# Mutating a minibinder against a Meloidogyne DSBA-like protein

The starting design was a helical minibinder of 78 residues, lying with its third and fourth helices against a DSBA-like thioredoxin domain-containing protein from Meloidogyne.

Target sequence: MSLLHKLPKVTSIDYYFDIVSIPAWILFERFSILKETHKEINFNFRPVHAGTLFTTIGVQVPYTTPNLKKNYFEEQRLFARLHGLNIRTDPETIDNLLDGISSSFHPQCALNMIASKCGFSAFQKISRQFWQRLWVENKALSSQKDLEEALNSSQICLDFNLNENSFSNDEWCNRLNENHREAVEAKFFGIPWTVLHFENDLNSENQAKEFFGIDSWPLICQYLKIPQKMFGDVLLF

Starting binder sequence: REIAERIEELAESEDPEIFKEAIELFKELFEKYGEENPDALADLAYYMIYIADLNDFDELKKELLEFYEEHIKPYFED

A model of the two together, with the target as the first chain:
Amino acid sequence: MSLLHKLPKVTSIDYYFDIVSIPAWILFERFSILKETHKEINFNFRPVHAGTLFTTIGVQVPYTTPNLKKNYFEEQRLFARLHGLNIRTDPETIDNLLDGISSSFHPQCALNMIASKCGFSAFQKISRQFWQRLWVENKALSSQKDLEEALNSSQICLDFNLNENSFSNDEWCNRLNENHREAVEAKFFGIPWTVLHFENDLNSENQAKEFFGIDSWPLICQYLKIPQKMFGDVLLF
Amino acid sequence: REIAERIEELAESEDPEIFKEAIELFKELFEKYGEENPDALADLAYYMIYIADLNDFDELKKELLEFYEEHIKPYFED
């Protein structure tokens, strides 16, 4: 009898992501579909700023040299295509997206605000538009104007005026910081970060199971008792 | 396999009438092979739902979600 056969039922998933991560985009799209097909599971999508989290826990990004960065990008690009995403951003643009004026801090704060004020459908589509802008369209997402352009191209009707510095509101930055604290308490060490919560078990010492990255997808599927055996296996056959 | 690739090709056309043809072909494939390989057909359904969402085919996405709930999900319920 498989050890995984007796796993307790998953009741909620906390998902910590940053739009600067291609693996996070892939997993975001998968969880978005699962939210609709498995409505009994509570999906909590929690935008975070990877730079802040790495500084908080004292970890360096895995691509600090030119050769590592180039290899990392090429692998991520190929991996994304296996999952149906057409990444077109070149390595020079990645440097701008990761190190400078394309910081994701304010976009991630904005995602928290949009989820609160506009609901999940708007949040999901705007998150996708932010990823598309960065990774497909080679466009910066660092200024208020950049954010407004991305929101307008998503064609999502917003209930509030973006020209009122809504994206720099301390409340939404505070929510982002709460997401950071929760991620650290959940043993965070990398983006994307997934936490599965189970229904209470009388003898269980662990009420949660944590996973790093997209490579954890097969294990996550086993815990969720989902039929998928391989990432994007329909496209691979 | 070859039918699955045709379904994927039709779904990627960005034309809702062609996407509707892909759904009908998928339902035929599921009827024929659903008991033999429900895992692979569930994966294909997830792909089609994703593409429908990307193209804002809301009614076709709802049709796929309803088909999944009624016909596919029962193979994987514990």

Nothing here was measured: the structures and every effect on binding came from computation.

In the middle of the interface, Tyr46, Ile49 and Tyr50 of binder helix 3 gathered around the target's Ile33. At the end of that helix, the binder's Asp53 and Asp56 formed salt bridges with target Arg128 and Lys125, respectively. Helix 4 ran past the target's Glu36, Thr37 and Glu40, while binder Ala42 and Phe76 rested on Pro227 in a target loop.

## Helix 3 and its flanking contacts

The first mutant combined L44E with Y46R and was a poorer predicted binder than the starting design, which remained the template. The binder's Tyr46 had covered target Ile33, Leu34 and Thr37, a largely nonpolar patch better suited to an aromatic ring than to a charged group. Binder Leu44 had no lasting contact with the target, though a glutamate there might have disturbed the binder's own fold. The mutant could not be placed reliably on the target, so both explanations were inferences.

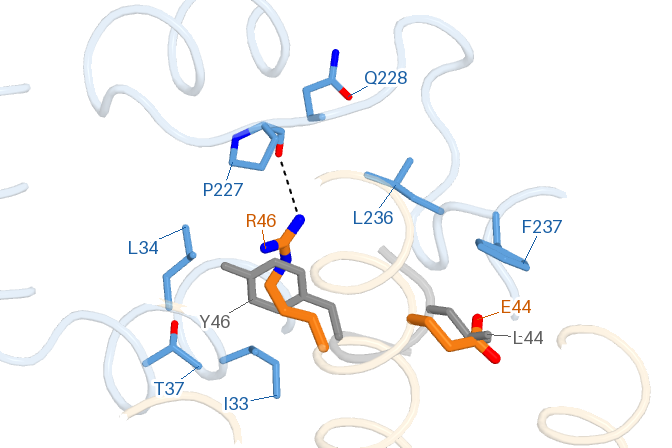
Y46R and L44E are shown with target Ile33, Leu34 and Thr37, with old side chains in gray, new ones in orange and target residues in blue. Each close-up shows one of several predicted models, with close polar atoms joined by dashes; the text follows the consensus of the predictions, so the two can differ.

With L44I and D53W, predicted binding was far weaker. In the template, Asp53 made a hydrogen bond to target Gln124 as well as its salt bridge to Arg128, although it also lay near the target's acidic Glu29 and Glu36. Tryptophan would have relieved that repulsion, but at the price of the salt bridge and with much added bulk. No dependable binding mode emerged, and the share due to L44I was unknown.

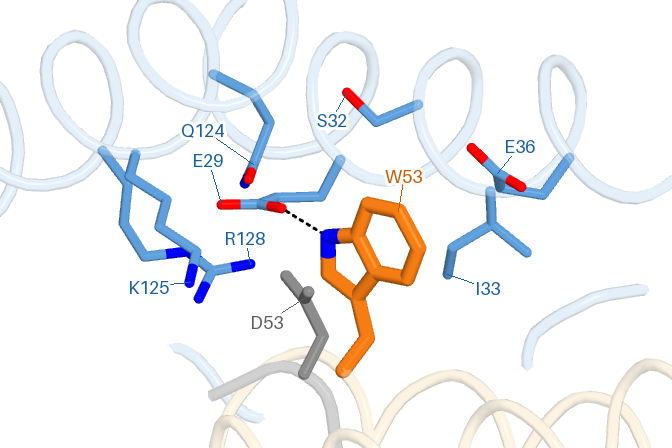
D53W is shown among target Glu29, Glu36, Gln124, Lys125 and Arg128.

R1Y together with Y68N left predicted binding essentially unchanged, and neither was kept. The binder's Tyr68 had rested on target Thr37, which the shorter asparagine only grazed, and binder residue 1 lost its faint contact with target Phe237. Packing also lapsed between binder Tyr46 and target Leu34, and between binder Asp78 and target Lys225. The ring at position 68 therefore seemed dispensable in this setting.

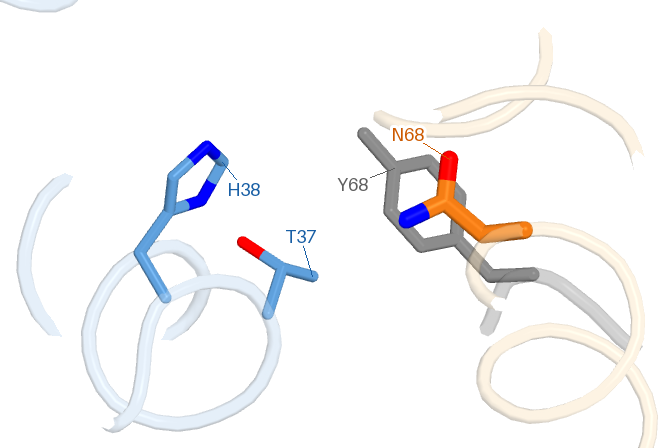
Y68N is shown beside target Thr37 and His38.

The mutant carrying D39E, D53T, D56E and L65K was a much poorer predicted binder. Threonine removed the charge that had paired with target Arg128, and lysine replaced a leucine that had lain against target Glu36. The glutamates kept their charge but lengthened the side chains facing target Pro227 and Lys125. Losing the binder's Asp53 was a plausible cause, but the complex was too uncertain to reveal new contacts, and any of the mutations could have contributed.

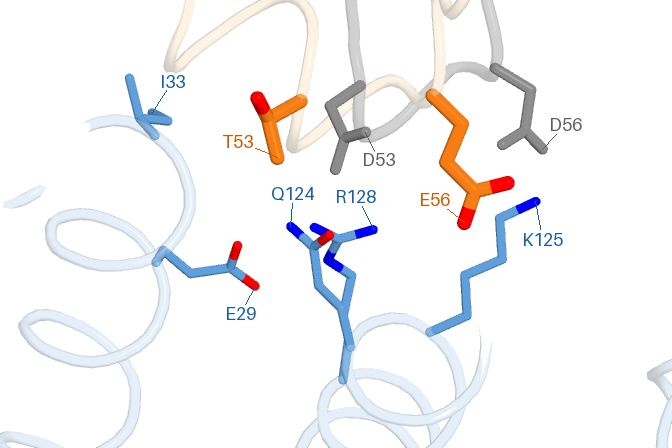
D53T and D56E are shown with target Gln124, Lys125 and Arg128.

Pairing Y46E with K61N also made predicted binding far weaker. Glutamate offered a carboxylate to the nonpolar surface of target Ile33 and Leu34, where shedding its water would be costly. Asparagine, meanwhile, could not maintain the salt bridge from binder Lys61 to target Glu36. The mutant had no well-defined position on the target, and the two losses could not be separated.

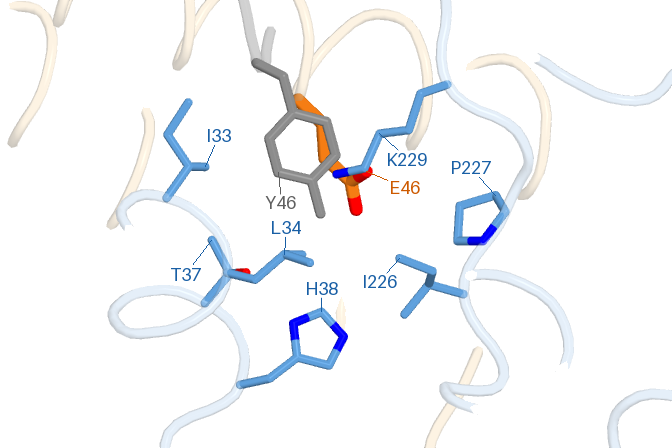
Y46E is shown against target Ile33, Leu34 and Thr37.

L44I with Y46I gave a poorer predicted binder. Here the binder shifted, and its Ile46 lay on target Met230 and Phe231, away from the patch the tyrosine had covered. Binder Ala42 lost its contact with target Pro227, and binder Asp78 parted from target Lys225, while position 44 stayed out of the interface. Hydrophobicity alone may not have been enough at position 46, although an indirect effect of L44I remained possible.

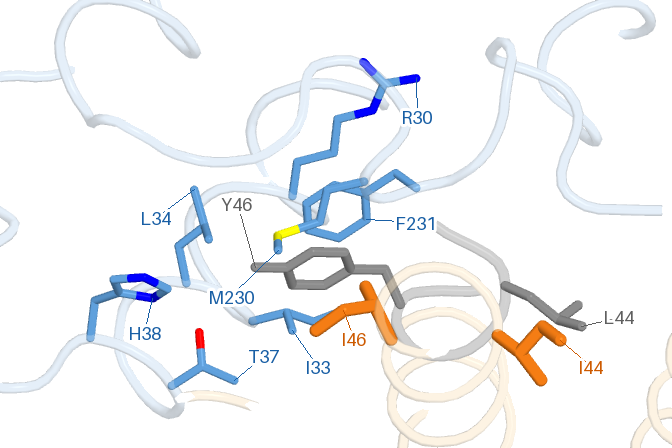
Y46I and L44I are shown with target Ile33, Leu34, Thr37, Met230 and Phe231.

## The charged rim and helix 4

D78E, made alone, had no appreciable effect on predicted binding and was not adopted. The binder's terminal aspartate had lain against target Lys225 in a salt bridge, whereas the glutamate found no stable partner. That bridge was apparently worth little, as is common for ion pairs at a mobile chain end.

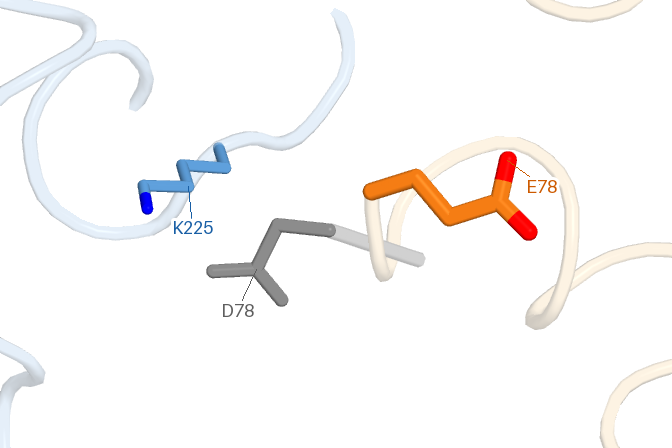
D78E is shown with target Lys225.

Predicted binding weakened when E5M, E8K, D53G and E69R were made together. The binder's Glu5 and Glu8 had no persistent target contacts, and its Glu69 only brushed target Thr37. Suspicion thus fell on Gly53, which had no side chain to offer target Gln124 or Arg128 and would tend to destabilize a helix. Without a trustworthy model of the complex, the other charge changes could not be excluded.

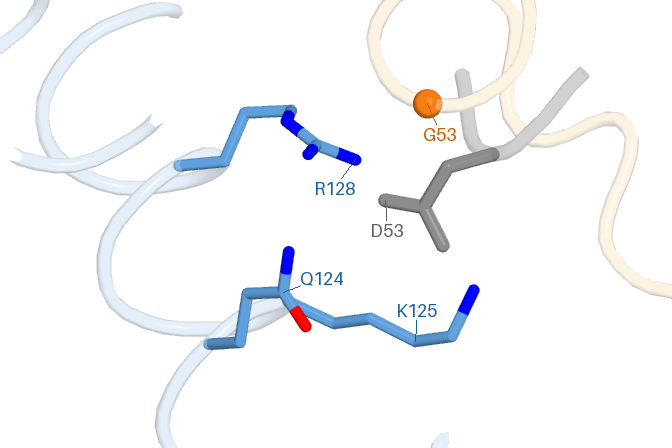
D53G is shown facing target Gln124, Lys125 and Arg128.

D43E, L54V, Y68K and D78E produced a far poorer predicted binder, with no settled placement on the target. In the template, Leu54 had leaned on target Arg128, Tyr68 had covered target Thr37, and Asp43 had just reached target Gln228. Since D78E had been neutral alone, the cause probably lay among the others. Valine is shorter than leucine and less favorable in a helix, and a charge at position 68 need not be tolerated as asparagine had been.

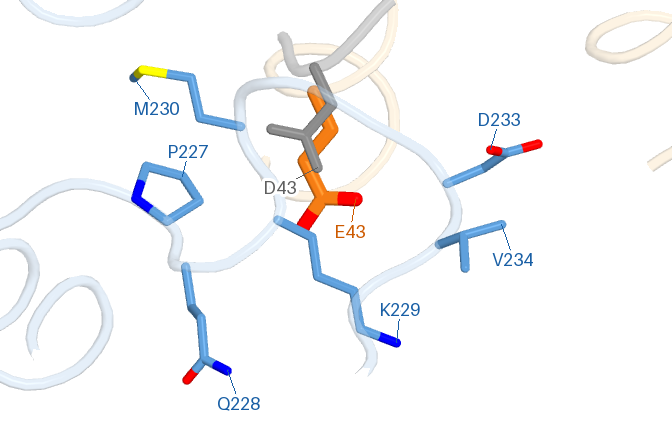
D43E is shown near target Pro227, Gln228, Lys229 and Asp233.

The single mutation L65F made predicted binding much weaker. The binder's Leu65 had sat against target Glu36, close to where that residue paired with binder Lys61. The mutant could not be positioned with any certainty, but a reasonable reading was that a rigid aromatic ring did not fit between helix 4 and the target.

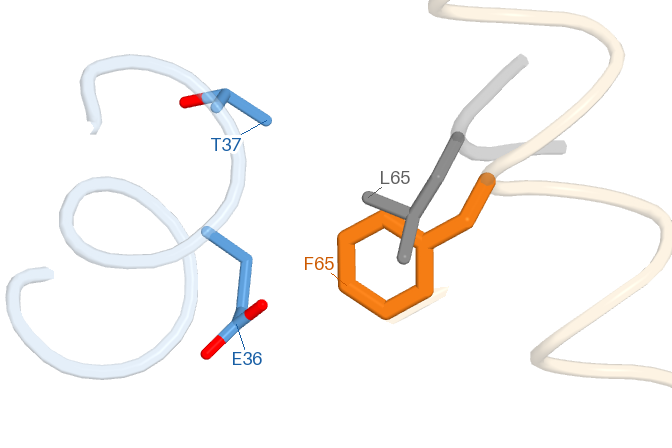
L65F is shown next to target Glu36 and Thr37.

## The target's Lys229 loop and Ile33 patch

E8Q with D43N gave a better predicted binder, which became the template. Where the binder's Asp43 had only skimmed target Gln228, Asn43 lay against target Lys229 and hydrogen-bonded to its backbone. Gln8 brought binder helix 1 onto target Val234 and Leu235, although packing loosened at binder Ala42, Ile49 and Asp78. Each mutation turned an acid into an amide, which is easier to bury and can donate hydrogen bonds, so either or both could have been responsible.

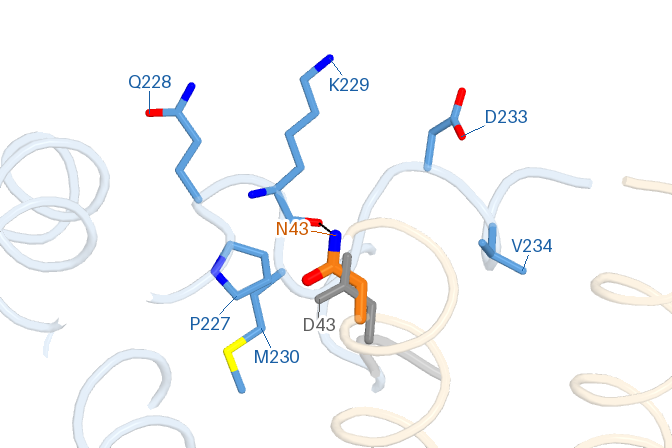
D43N is shown with target Gln228, Lys229, Met230 and Asp233.

On this template, R1K, D39F, I49Y and Y68F led to far weaker predicted binding. Binder Tyr49 reached target Ile33 and Glu36, Phe39 stayed on target Pro227, and Lys1 remained marginal. Binder Phe68 kept target Thr37 but let go of His38. Elsewhere the binder's Gln8 lost target Val234, and its Tyr46 exchanged target Leu34 for Phe231. Extra bulk might have nudged the helices, but these mixed changes did not explain so large a drop.

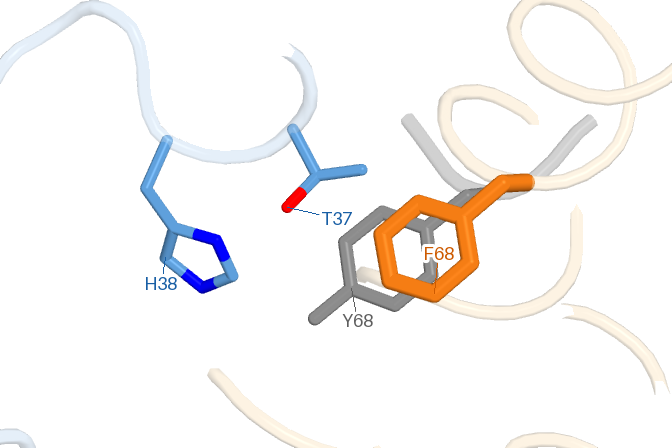
Y68F is shown alongside target Thr37 and His38.

A mutant with D39E, Y50E, F76Q and D78L was likewise a much poorer predicted binder. The template's Tyr50 had spanned target Glu29, Ile33 and Phe231, so glutamate would have removed a broad packing surface and set one acid beside another. Binder Asp39 and Phe76 had both lain on target Pro227, while Asp78 was peripheral. No reliable arrangement was found from which to judge the individual changes.

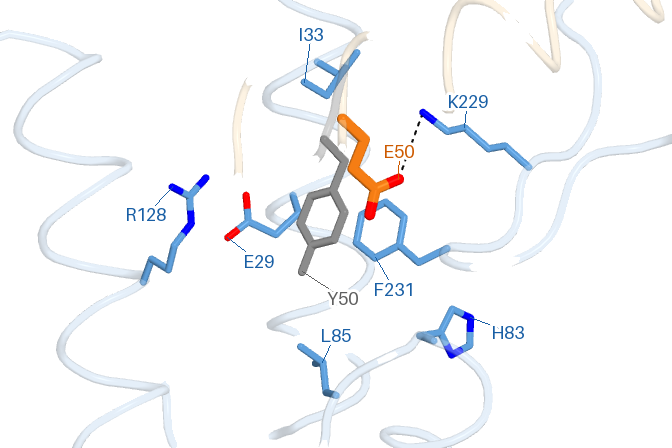
Y50E is shown among target Glu29, Ile33 and Phe231.

Q8I and Y50N together weakened predicted binding greatly. Binder Ile8 held target Val234 but not Leu235. Binder Asn50 still touched target Ile33 and made a hydrogen bond to the backbone of target His83, but no longer covered Glu29 or Phe231. Further hydrogen bonds appeared elsewhere, while a salt bridge that this template had between Asp53 and target Lys125 disappeared. The new polar contacts seemingly could not make up for what was lost.

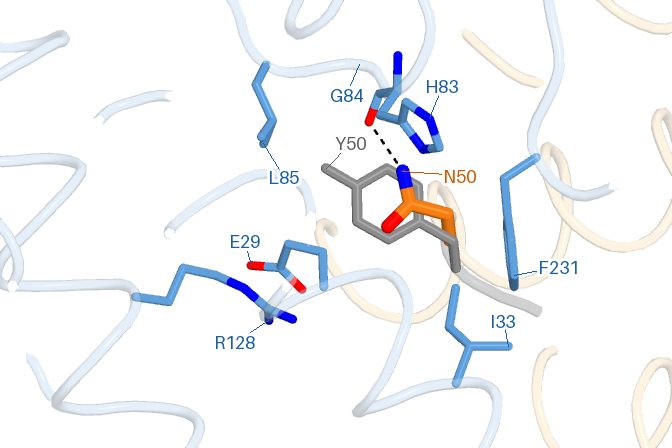
Y50N is shown with target Glu29, Ile33, His83 and Phe231.

## Helix 4 and the periphery

With E69I alone, predicted binding was stronger, and the mutation entered the template. The glutamate had scarcely reached target Thr37, whereas isoleucine settled against it, presumably a better match for the threonine's methyl group. Binder Ile49 also regained target Ile33, and binder Asp53 no longer sat close to target Glu36. Removing a negative charge near this acidic stretch of the target may have helped too.

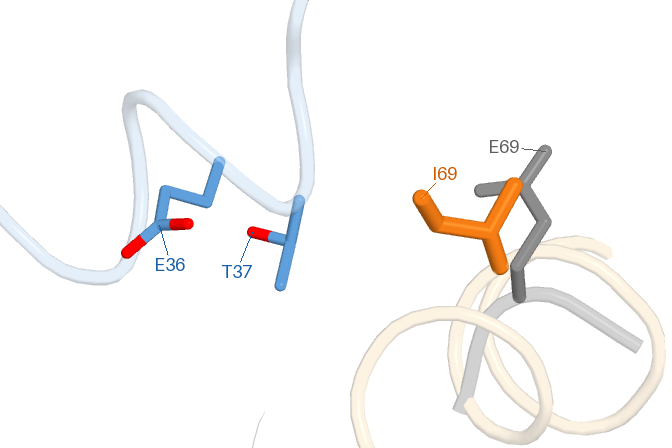
E69I is shown beside target Glu36 and Thr37.

R1S and L41I yielded a better predicted binder, and both were carried forward. Binder Ser1 made only glancing contact with target Phe237, as the arginine had, and position 41 had no consistent target contact before or after. The contacts offered no explanation for the gain.

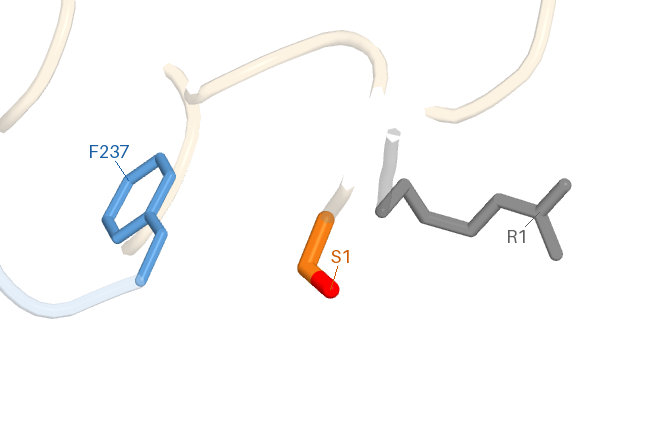
R1S is shown with target Phe237.

Adding E35D, L60A, L65A and E77D strengthened predicted binding, and this mutant became the template. Of these binder positions only 65 met the target, with alanine still against target Glu36. Binder Ala4 lost target Phe237, and binder Asp53 lost its bridge to target Lys125. Given the L65F result, a small side chain at 65 may have fitted a tight space more easily, but no mutant isolated L65A.

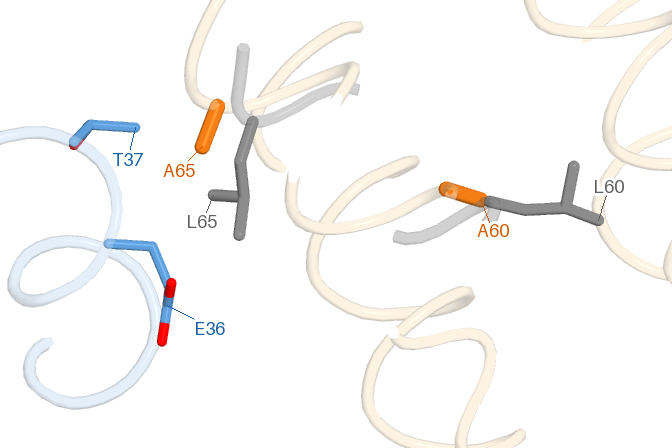
L65A and L60A are shown with target Glu36 and Thr37.

F76V made a poorer predicted binder, so the template kept its phenylalanine. Valine still touched target Pro227, but probably covered it less well. Aromatic rings stack favorably on proline, and a small branched side chain has no equivalent flat face.

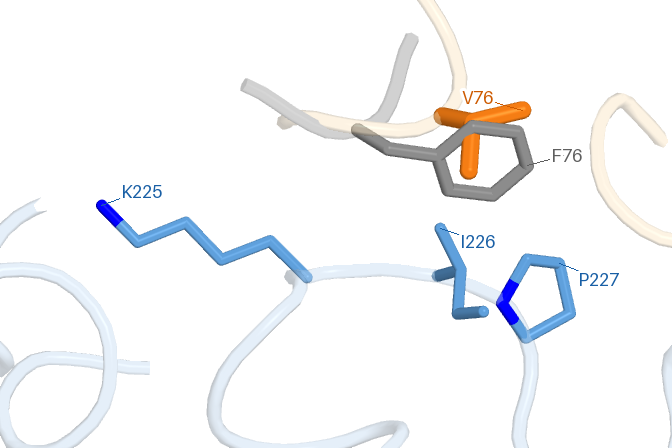
F76V is shown near target Lys225, Ile226 and Pro227.

## What the target wants from a binder

The best design carried R1S, E8Q, E35D, L41I, D43N, L60A, L65A, E69I and E77D. It was a far better predicted binder than the starting design, with a confidently modelled interface.

Final binder sequence: SEIAERIQELAESEDPEIFKEAIELFKELFEKYGDENPDAIANLAYYMIYIADLNDFDEAKKELAEFYIEHIKPYFDD

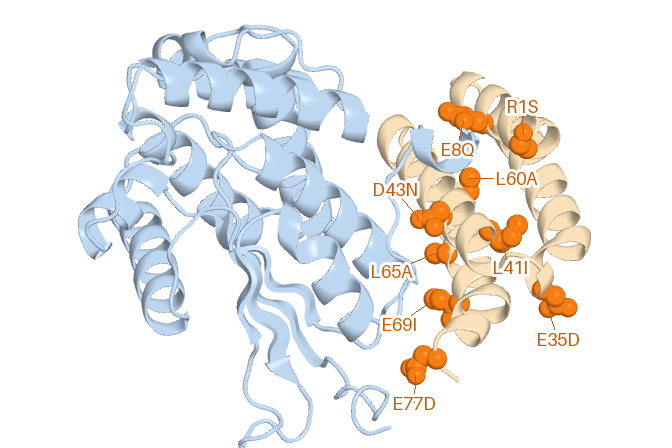
The whole final complex is shown with the target in pale blue, the binder in pale orange and side chains that differ from the start as orange spheres.

The predictions favored a nonpolar center, with binder Tyr46, Ile49 and Tyr50 around target Ile33. Beside it they favored Asp53, Leu54 and Asp56 facing the target's Gln124, Lys125 and Arg128. Every mutant that replaced binder Tyr46, Tyr50 or Asp53 had weaker predicted binding, though each also carried other mutations.

On helix 4, single mutations gave the clearest preferences: isoleucine over glutamate at 69 against target Thr37, an aromatic ring over valine at 76 on target Pro227, and no phenylalanine at 65, where leucine or alanine fitted. The binder's Lys61 and Lys73 remained paired with target Glu36 and Glu40. Neutral amides at binder positions 8 and 43 were favored as a pair, whereas the ring at 68 and the terminal salt bridge appeared to matter little.

On this evidence, the changes to avoid were charged or smaller replacements for the central tyrosines, loss of the acid facing target Arg128, and added bulk where helix 4 passed target Glu36.